# Substitutions in a minibinder for a DUF2489 domain-containing protein

Target, a DUF2489 domain-containing protein from Pseudomonadota: MDKPDWVTNEASWIKTCKKVVARARDLEENRIGVIVCAREMCKLAFWLRAEDDQDFKVFRDIDSDSAHLPAGQERQRWAQSALQREDVKIAEVENAWHSAAIKAAQSLKQKYESHEKHT

Starting binder, 90 residues: SIEEKKKEFEKKLNNLGKNAKNMSASEIKARIEELRKAMIELYMPLPKEEGEKLRLKFIKVLKPVYEYALAEIGEPDLLRYVAKIISWLE

Modelled complex:
């Protein structure tokens, strides 16, 4: 993805683009779950002014389905019995979205990898 | 102009900080959404140091708004929304 005209702070732009690629790879290699990836991609889309991109929208839809689920660091504040119940719901959401999330991540990786000196 | 947008952002941010206790949950959310969209028009177009100052100022206002919403409003959807925006800014 080429730097847009509205970006003066090129270093921040490049760093954010690299994060998109890194999170996409993390998902593909099973280093993060689908819900955690979606939350990160929504944050990145915000900073890139790319919330209307259809691949980022896939992650926005996943986040909307899962915003209430304790998939991230908030798990440390939950009672274990509650986590056991919620983990069933988490698995259901992640299984339902896995294929769409991988496809969107691969597309975003291609869009943003121009900053890795391979292109 | 970018300077006019910056001044308007700071004015609206100060207004949210001063007046959140007089706002409904939906008003708070609408004001934060407006500020969030304005933030993305300012952050990368501004010089790095100025963009960082606005980001930190936004966080500084949102944290007391979150504490007020937690203590006095208690709506889970609002609380999740505000926490999300804080986490995006941090």
């Amino acid at each position: 993805m080429d730097k847009p005209d509205w970006v003066t702070n090129e270093a921040s732009w490049i760093k954010t683009c690299k994060k998109v690629v890194a999170r996409a790879r993390d998902l593909e290699e099973n280093r993060i779950g689908v819900i955690v990836c979606a939350r990160e991609m929504c944050k990145l889309a915000f900073w890139l002014r790319a919330e209307d991109d259809q691949d980022f929208k896939v992650f926005r839809d996943i986040d909307s389905d899962s915003a209430h689920l304790p998939a991230g660091q908030e798990r440390q504040r939950w009672a274990q019995s509650a986590l056991q119940r919620e983990d069933v719901k988490i698995a259901e959401v992640e299984n339902a979205w896995h294929s769409a999330a991988i496809k969107a991540a691969q597309s975003l990786k291609q869009k943003y990898e121009s900053h890795e000196k391979h292109t | 102009s970018i300077e006019e947008k910056k001044k308007e952002f700071e004015k609206k941010l100060n207004n949210l900080g001063k007046n959140a206790k007089n706002m409904s949950a939906s008003e708070i959310k609408a004001r934060i959404e407006e500020l969030r969209k304005a933030m993305i028009e300012l952050y990368m177009p501004l010089p790095k140091e100025e963009g960082e100052k606005l980001r930190l100022k936004f966080i500084k206002v949102l944290k007391p708004v979150y504490e007020y919403a937690l203590a006095e409003i208690g709506e889970p959807d609002l609380l999740r929304y505000v926490a999300k925006i804080i986490s995006w800014l941090e």

The target site includes helical residues Cys42, Lys43, Phe46 and Trp47, nearby Arg49 and Glu51, and a stretch from Trp6 to Trp13. All structures and binding outcomes here come from computation, not experiment. Each variant is compared with the parent sequence, the best design so far.

## p.Trp88Gln

Problem: How does glutamine in binder helix 4 affect binding?

Solution: The variant is predicted to bind much more weakly. Trp88 lies against target Cys42, Lys43 and Phe46 and hydrogen-bonds to the Trp47 backbone. Glutamine yields no reliable complex, suggesting that the broad ring matters.

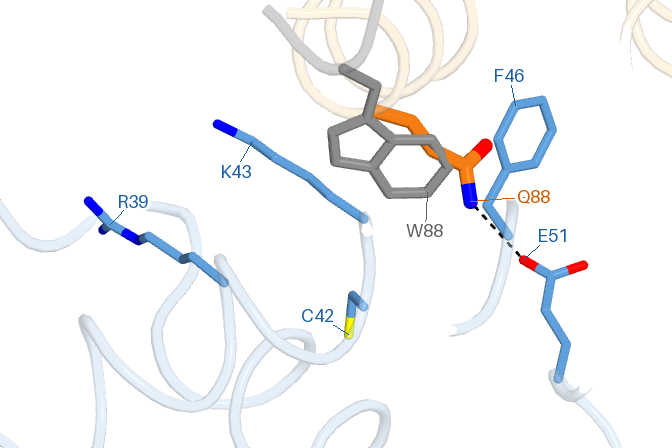
Binder p.Trp88Gln, old side chain gray and new orange, with target Cys42, Lys43 and Phe46 among the residues in blue. Only one of the repeated predictions is pictured each time, with dashes for its possible hydrogen bonds; only those that persist from model to model count as bonds in the text.

## p.Glu3Met

Problem: What does methionine do in helix 1?

Solution: Predicted binding is essentially unchanged. Neither side chain makes lasting contact with the target, and the parent sequence stays.

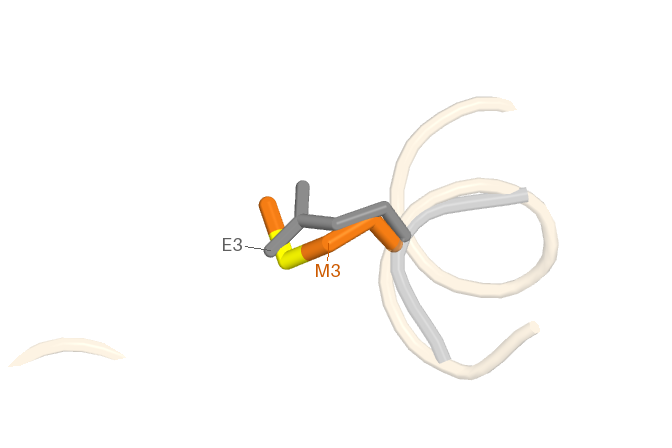
Binder p.Glu3Met, with no target residue close enough to draw.

## p.Met39Ser

Problem: What follows from serine in helix 2?

Solution: The predicted effect is strongly positive. Methionine rests on target Trp47, whereas serine only grazes Phe46. Binder Ile40 now reaches target Trp47, and binder Lys84 forms a salt bridge with target Asp63, although binder Met44 and Pro45 lose some contacts. The gain may reflect this resettling. Ser39 is carried forward.

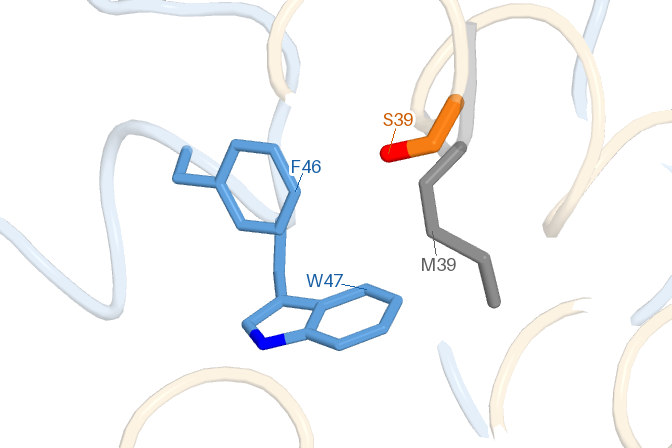
Binder p.Met39Ser beside target Phe46 and Trp47.

## p.Ser39Val and p.Lys84His

Problem: How do these substitutions in helices 2 and 4 fare together?

Solution: A much weaker binder is expected, with no dependable placement. Valine adds branching near target Phe46, and mostly uncharged histidine replaces the lysine paired with target Asp63. Either could be responsible.

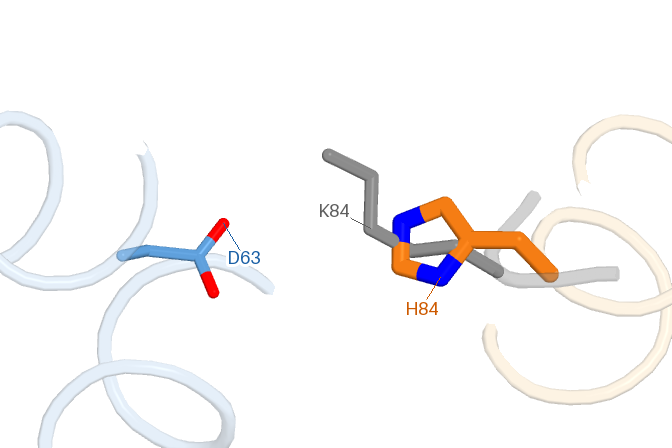
Binder p.Lys84His beside target Asp63.

## p.Met44Ser

Problem: What does serine do in the loop after helix 2?

Solution: The predicted effect is strongly negative. Met44 touches target Trp6 and hydrogen-bonds to the Thr8 backbone. Serine gives no trustworthy complex, perhaps because it offers too little nonpolar surface.

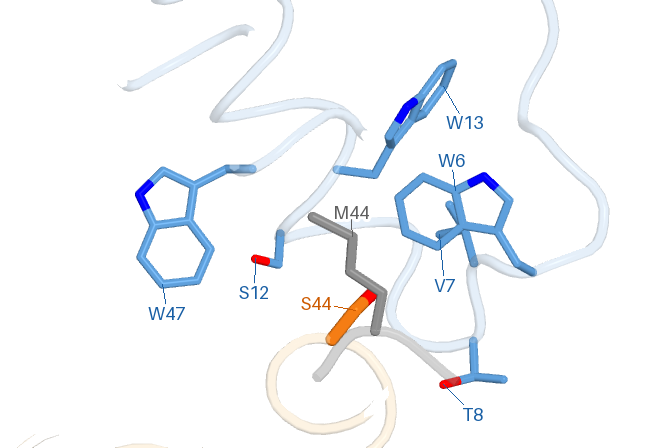
Binder p.Met44Ser near target Trp6, Thr8 and Trp13.

## p.Ile40Ala

Problem: What happens when this helix 2 side chain shrinks?

Solution: The variant is predicted to bind more tightly. Isoleucine contacts target Phe46, Trp47 and Arg49; alanine keeps only Phe46. Binder Tyr43 gains target Phe46, while binder Met44 regains target Ser12 and backbone pairing with Asn9, losing a bond to Thr8. Less bulk may let these neighbours settle. Ala40 joins Ser39 in the parent sequence.

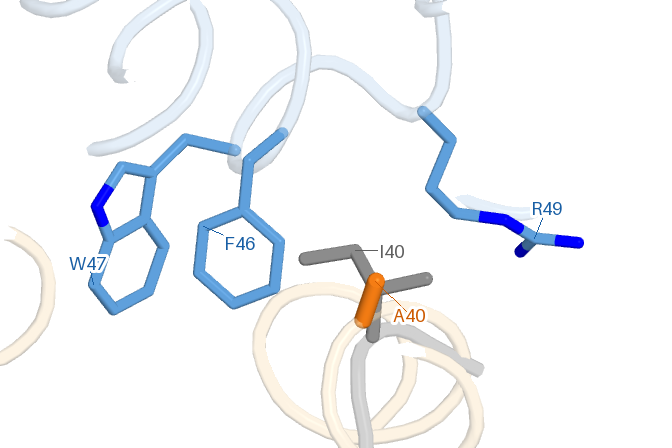
Binder p.Ile40Ala beside target Phe46, Trp47 and Arg49.

## p.Ser39Phe and p.Tyr43Gln

Problem: What if helix 2 gains one ring and loses another?

Solution: Much weaker binding is predicted. Both new residues touch target Trp47, but Gln43 lacks tyrosine's contact with target Phe46. Binder Arg55 also leaves target Trp47, and binder Ser87 loses its bond to the target Lys43 backbone. The substitutions' effects cannot be separated.

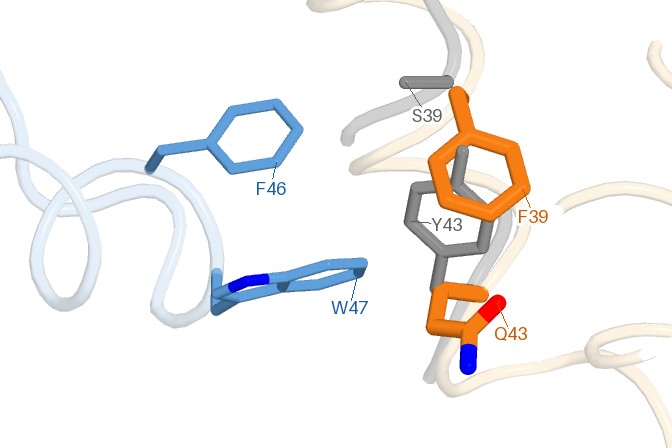
Binder p.Ser39Phe and p.Tyr43Gln beside target Phe46 and Trp47.

## p.Ala40Lys

Problem: How does lysine fare here in helix 2?

Solution: This is expected to be a much weaker binder. Lysine keeps target Phe46, hydrogen-bonds to the Arg49 backbone and pairs with Glu51. However, binder Arg36 loses its own salt bridge to Glu51, and binder Glu41 and Tyr43 lose contacts. The long side chain seems to displace existing interactions.

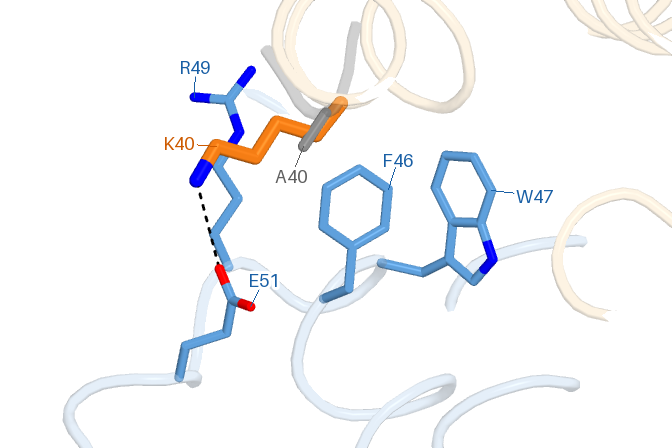
Binder p.Ala40Lys near target Phe46, Arg49 and Glu51.

## p.Met44Arg

Problem: What does a positive charge do in the loop?

Solution: The predicted effect is large and negative. Met44 nestles among target Trp6, Val7, Ser12 and Trp13, pairing its backbone with those of Thr8 and Asn9. Arginine leaves the placement uncertain; its charge probably suits this largely nonpolar patch poorly.

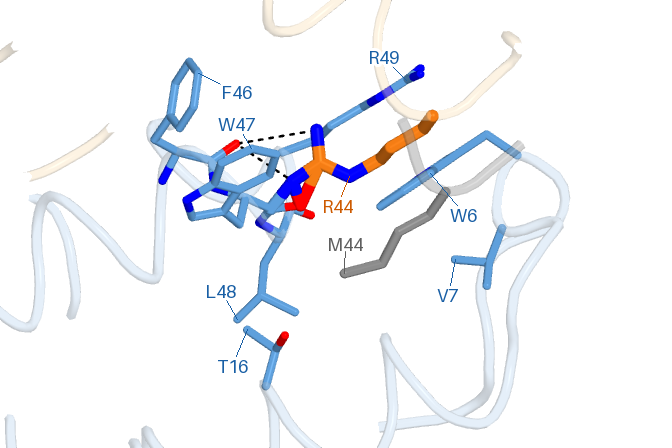
Binder p.Met44Arg near target Trp6, Val7 and Trp47.

## p.Glu41Lys

Problem: What follows from this charge reversal in helix 2?

Solution: The variant is predicted to bind far more weakly. Both side chains touch target Arg49, so contacts alone do not explain the result. Repulsion between lysine and arginine is a plausible cause.

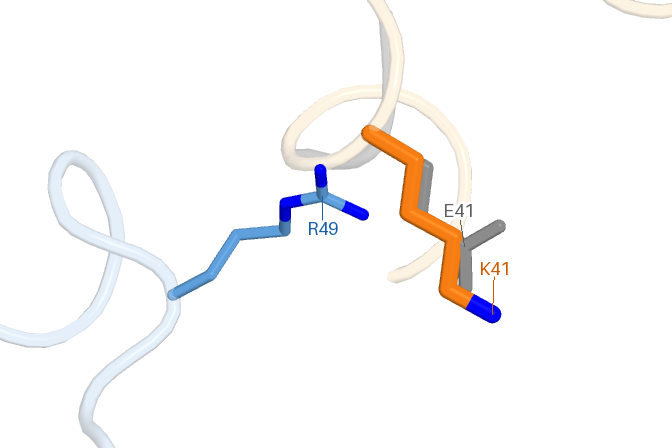
Binder p.Glu41Lys beside target Arg49.

## p.Met44Tyr and p.Trp88Tyr

Problem: How do tyrosines in the loop and helix 4 fare?

Solution: A far weaker binder is expected. Both tyrosines preserve their predecessors' contacts, and Tyr44 adds a hydrogen bond to target Thr16. Elsewhere, binder Tyr43 loses target Phe46 and binder Leu89 gains target Trp47. These shifts hardly explain the drop, and neither substitution is isolated.

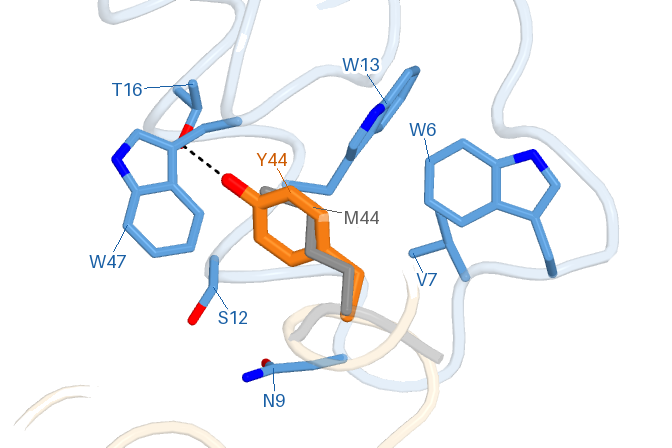
Binder p.Met44Tyr near target Trp6, Trp13 and Thr16.

## p.Leu89Ala

Problem: What does shortening this helix 4 residue do?

Solution: Binding is predicted to weaken sharply. In this parent sequence, Leu89 rests on target Phe46. Alanine produces no reliable arrangement, possibly because it cannot cover the aromatic surface.

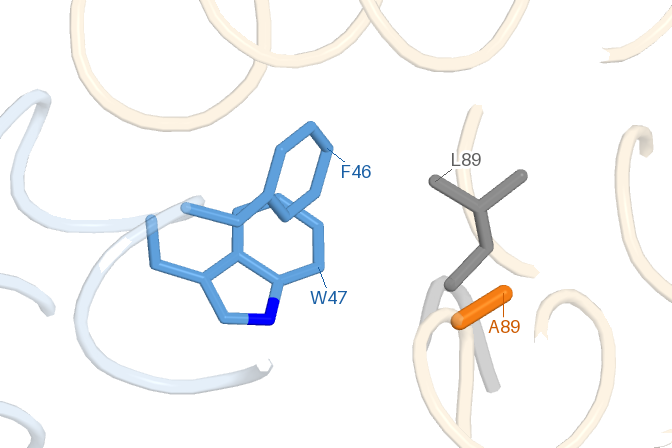
Binder p.Leu89Ala beside target Phe46 and Trp47.

## p.Glu3Met and p.Ser39Met

Problem: What do methionines in helices 1 and 2 do together?

Solution: The predicted effect is positive. Met3 makes no lasting target contact, while Met39 covers target Phe46, which serine only brushes, and Trp47. Binder Met44 and Leu89 also gain target Trp47, although binder Glu41 and Tyr43 lose contacts. Replacing Met39 helped beside Ile40, so its value may depend on having Ala40 next door, but this pair does not isolate it. Both methionines are carried forward.

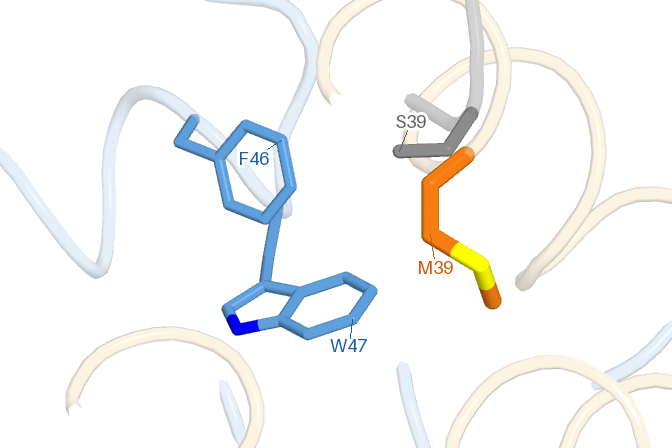
Binder p.Ser39Met beside target Phe46 and Trp47.

## p.Lys48Tyr and p.Trp88His

Problem: How do these substitutions in helices 3 and 4 fare?

Solution: The variant is predicted to bind much more weakly. Lys48 lies against target Asn9, whereas tyrosine only skims Asn9 and Ser12. His88 keeps tryptophan's contacts except target Phe46. Binder Met44, Arg80 and Ser87 also lose contacts. Either substitution may contribute.

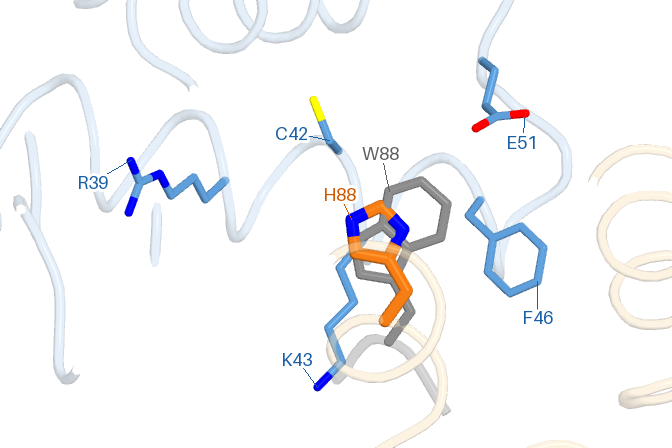
Binder p.Trp88His near target Cys42, Lys43 and Phe46.

## p.Leu89Tyr

Problem: What does an aromatic ring do here in helix 4?

Solution: A much weaker binder is expected. Leu89 now sits against target Trp47, and tyrosine gives no dependable complex. Alongside the alanine result, this suggests a need for a medium-sized nonpolar side chain.

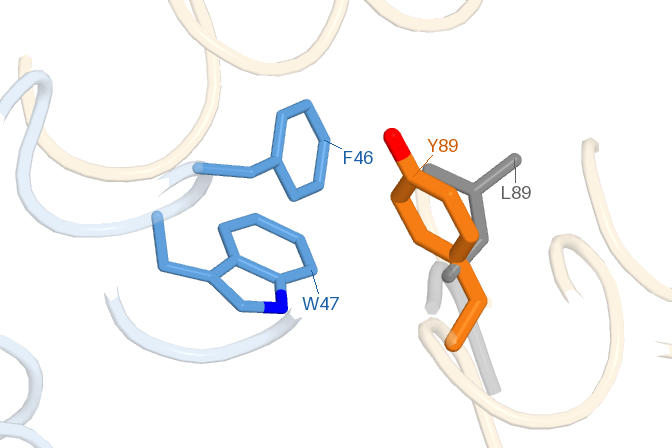
Binder p.Leu89Tyr beside target Phe46 and Trp47.

## p.Ala40Arg

Problem: How does arginine fare in helix 2?

Solution: The predicted effect is strongly negative. Arginine keeps target Phe46, reaches Arg49 and pairs with Glu51, while binder Glu41 forms a salt bridge with Arg49. Yet binder Met39 loses target Phe46, and binder Arg55 loses target Trp47. As with lysine, disturbed packing may outweigh new charge pairs.

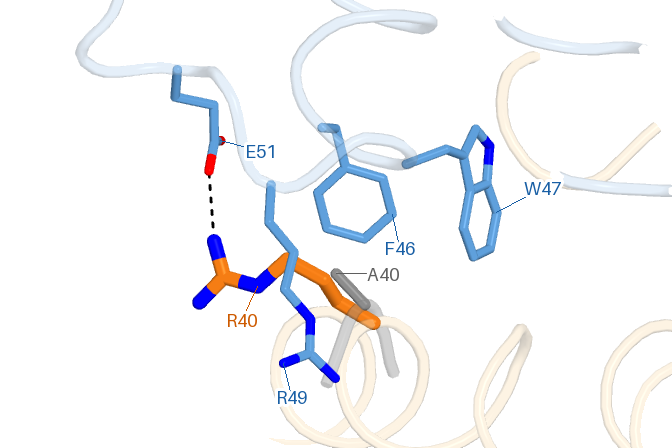
Binder p.Ala40Arg near target Phe46, Arg49 and Glu51.

## p.Ala40Pro

Problem: What does proline do at the same position?

Solution: Predicted binding stays about the same. Proline adds target Trp47 and Arg49 to alanine's Phe46 contact, while binder Met44 loses Trp47. Its compactness may explain the tolerance. The parent sequence keeps Ala40.

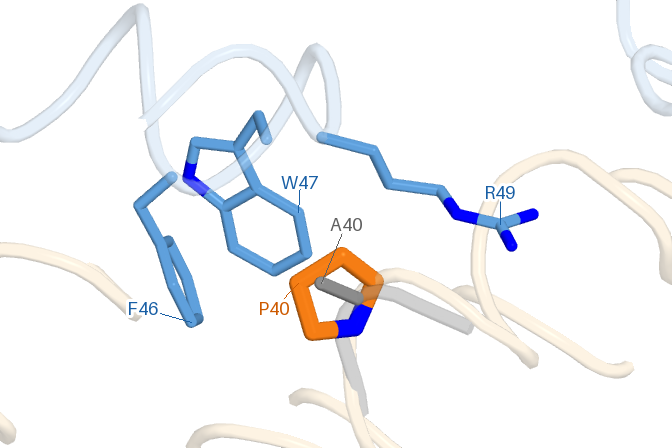
Binder p.Ala40Pro beside target Phe46, Trp47 and Arg49.

## The final design

The best design differs from the start by p.Glu3Met and p.Ile40Ala, with position 39 back at methionine. It is predicted to bind much more tightly than the start, through a confidently modelled interface.

Final binder: SIMEKKKEFEKKLNNLGKNAKNMSASEIKARIEELRKAMAELYMPLPKEEGEKLRLKFIKVLKPVYEYALAEIGEPDLLRYVAKIISWLE

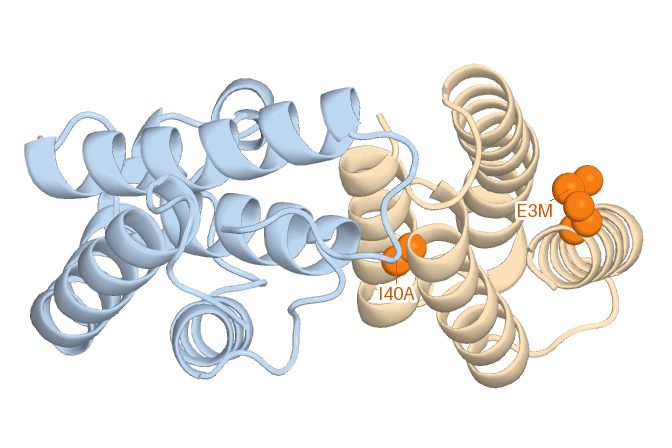
The final complex, target pale blue and binder pale orange, with side chains that differ from the start as orange spheres.

## What this target wants

The predictions favor nonpolar coverage of target Phe46 and Trp47, supplied by binder Met39, Tyr43, Trp88 and Leu89. Position 88 does best with tryptophan's broad ring, and position 89 with leucine rather than something tiny or aromatic. Position 39 appears to depend on context: serine is favored beside Ile40, while the best design has methionine beside Ala40.

Binder position 44 favors flexible, nonpolar methionine against target Trp6, Val7 and Trp13, with its backbone paired to Thr8 and Asn9. Position 40 favors a compact residue, with binder Arg36 supplying the salt bridge to target Glu51.

The predictions argue against long, positively charged side chains at binder positions 40, 41 and 44, and against serine at 44. Additional contacts alone do not ensure tighter predicted binding.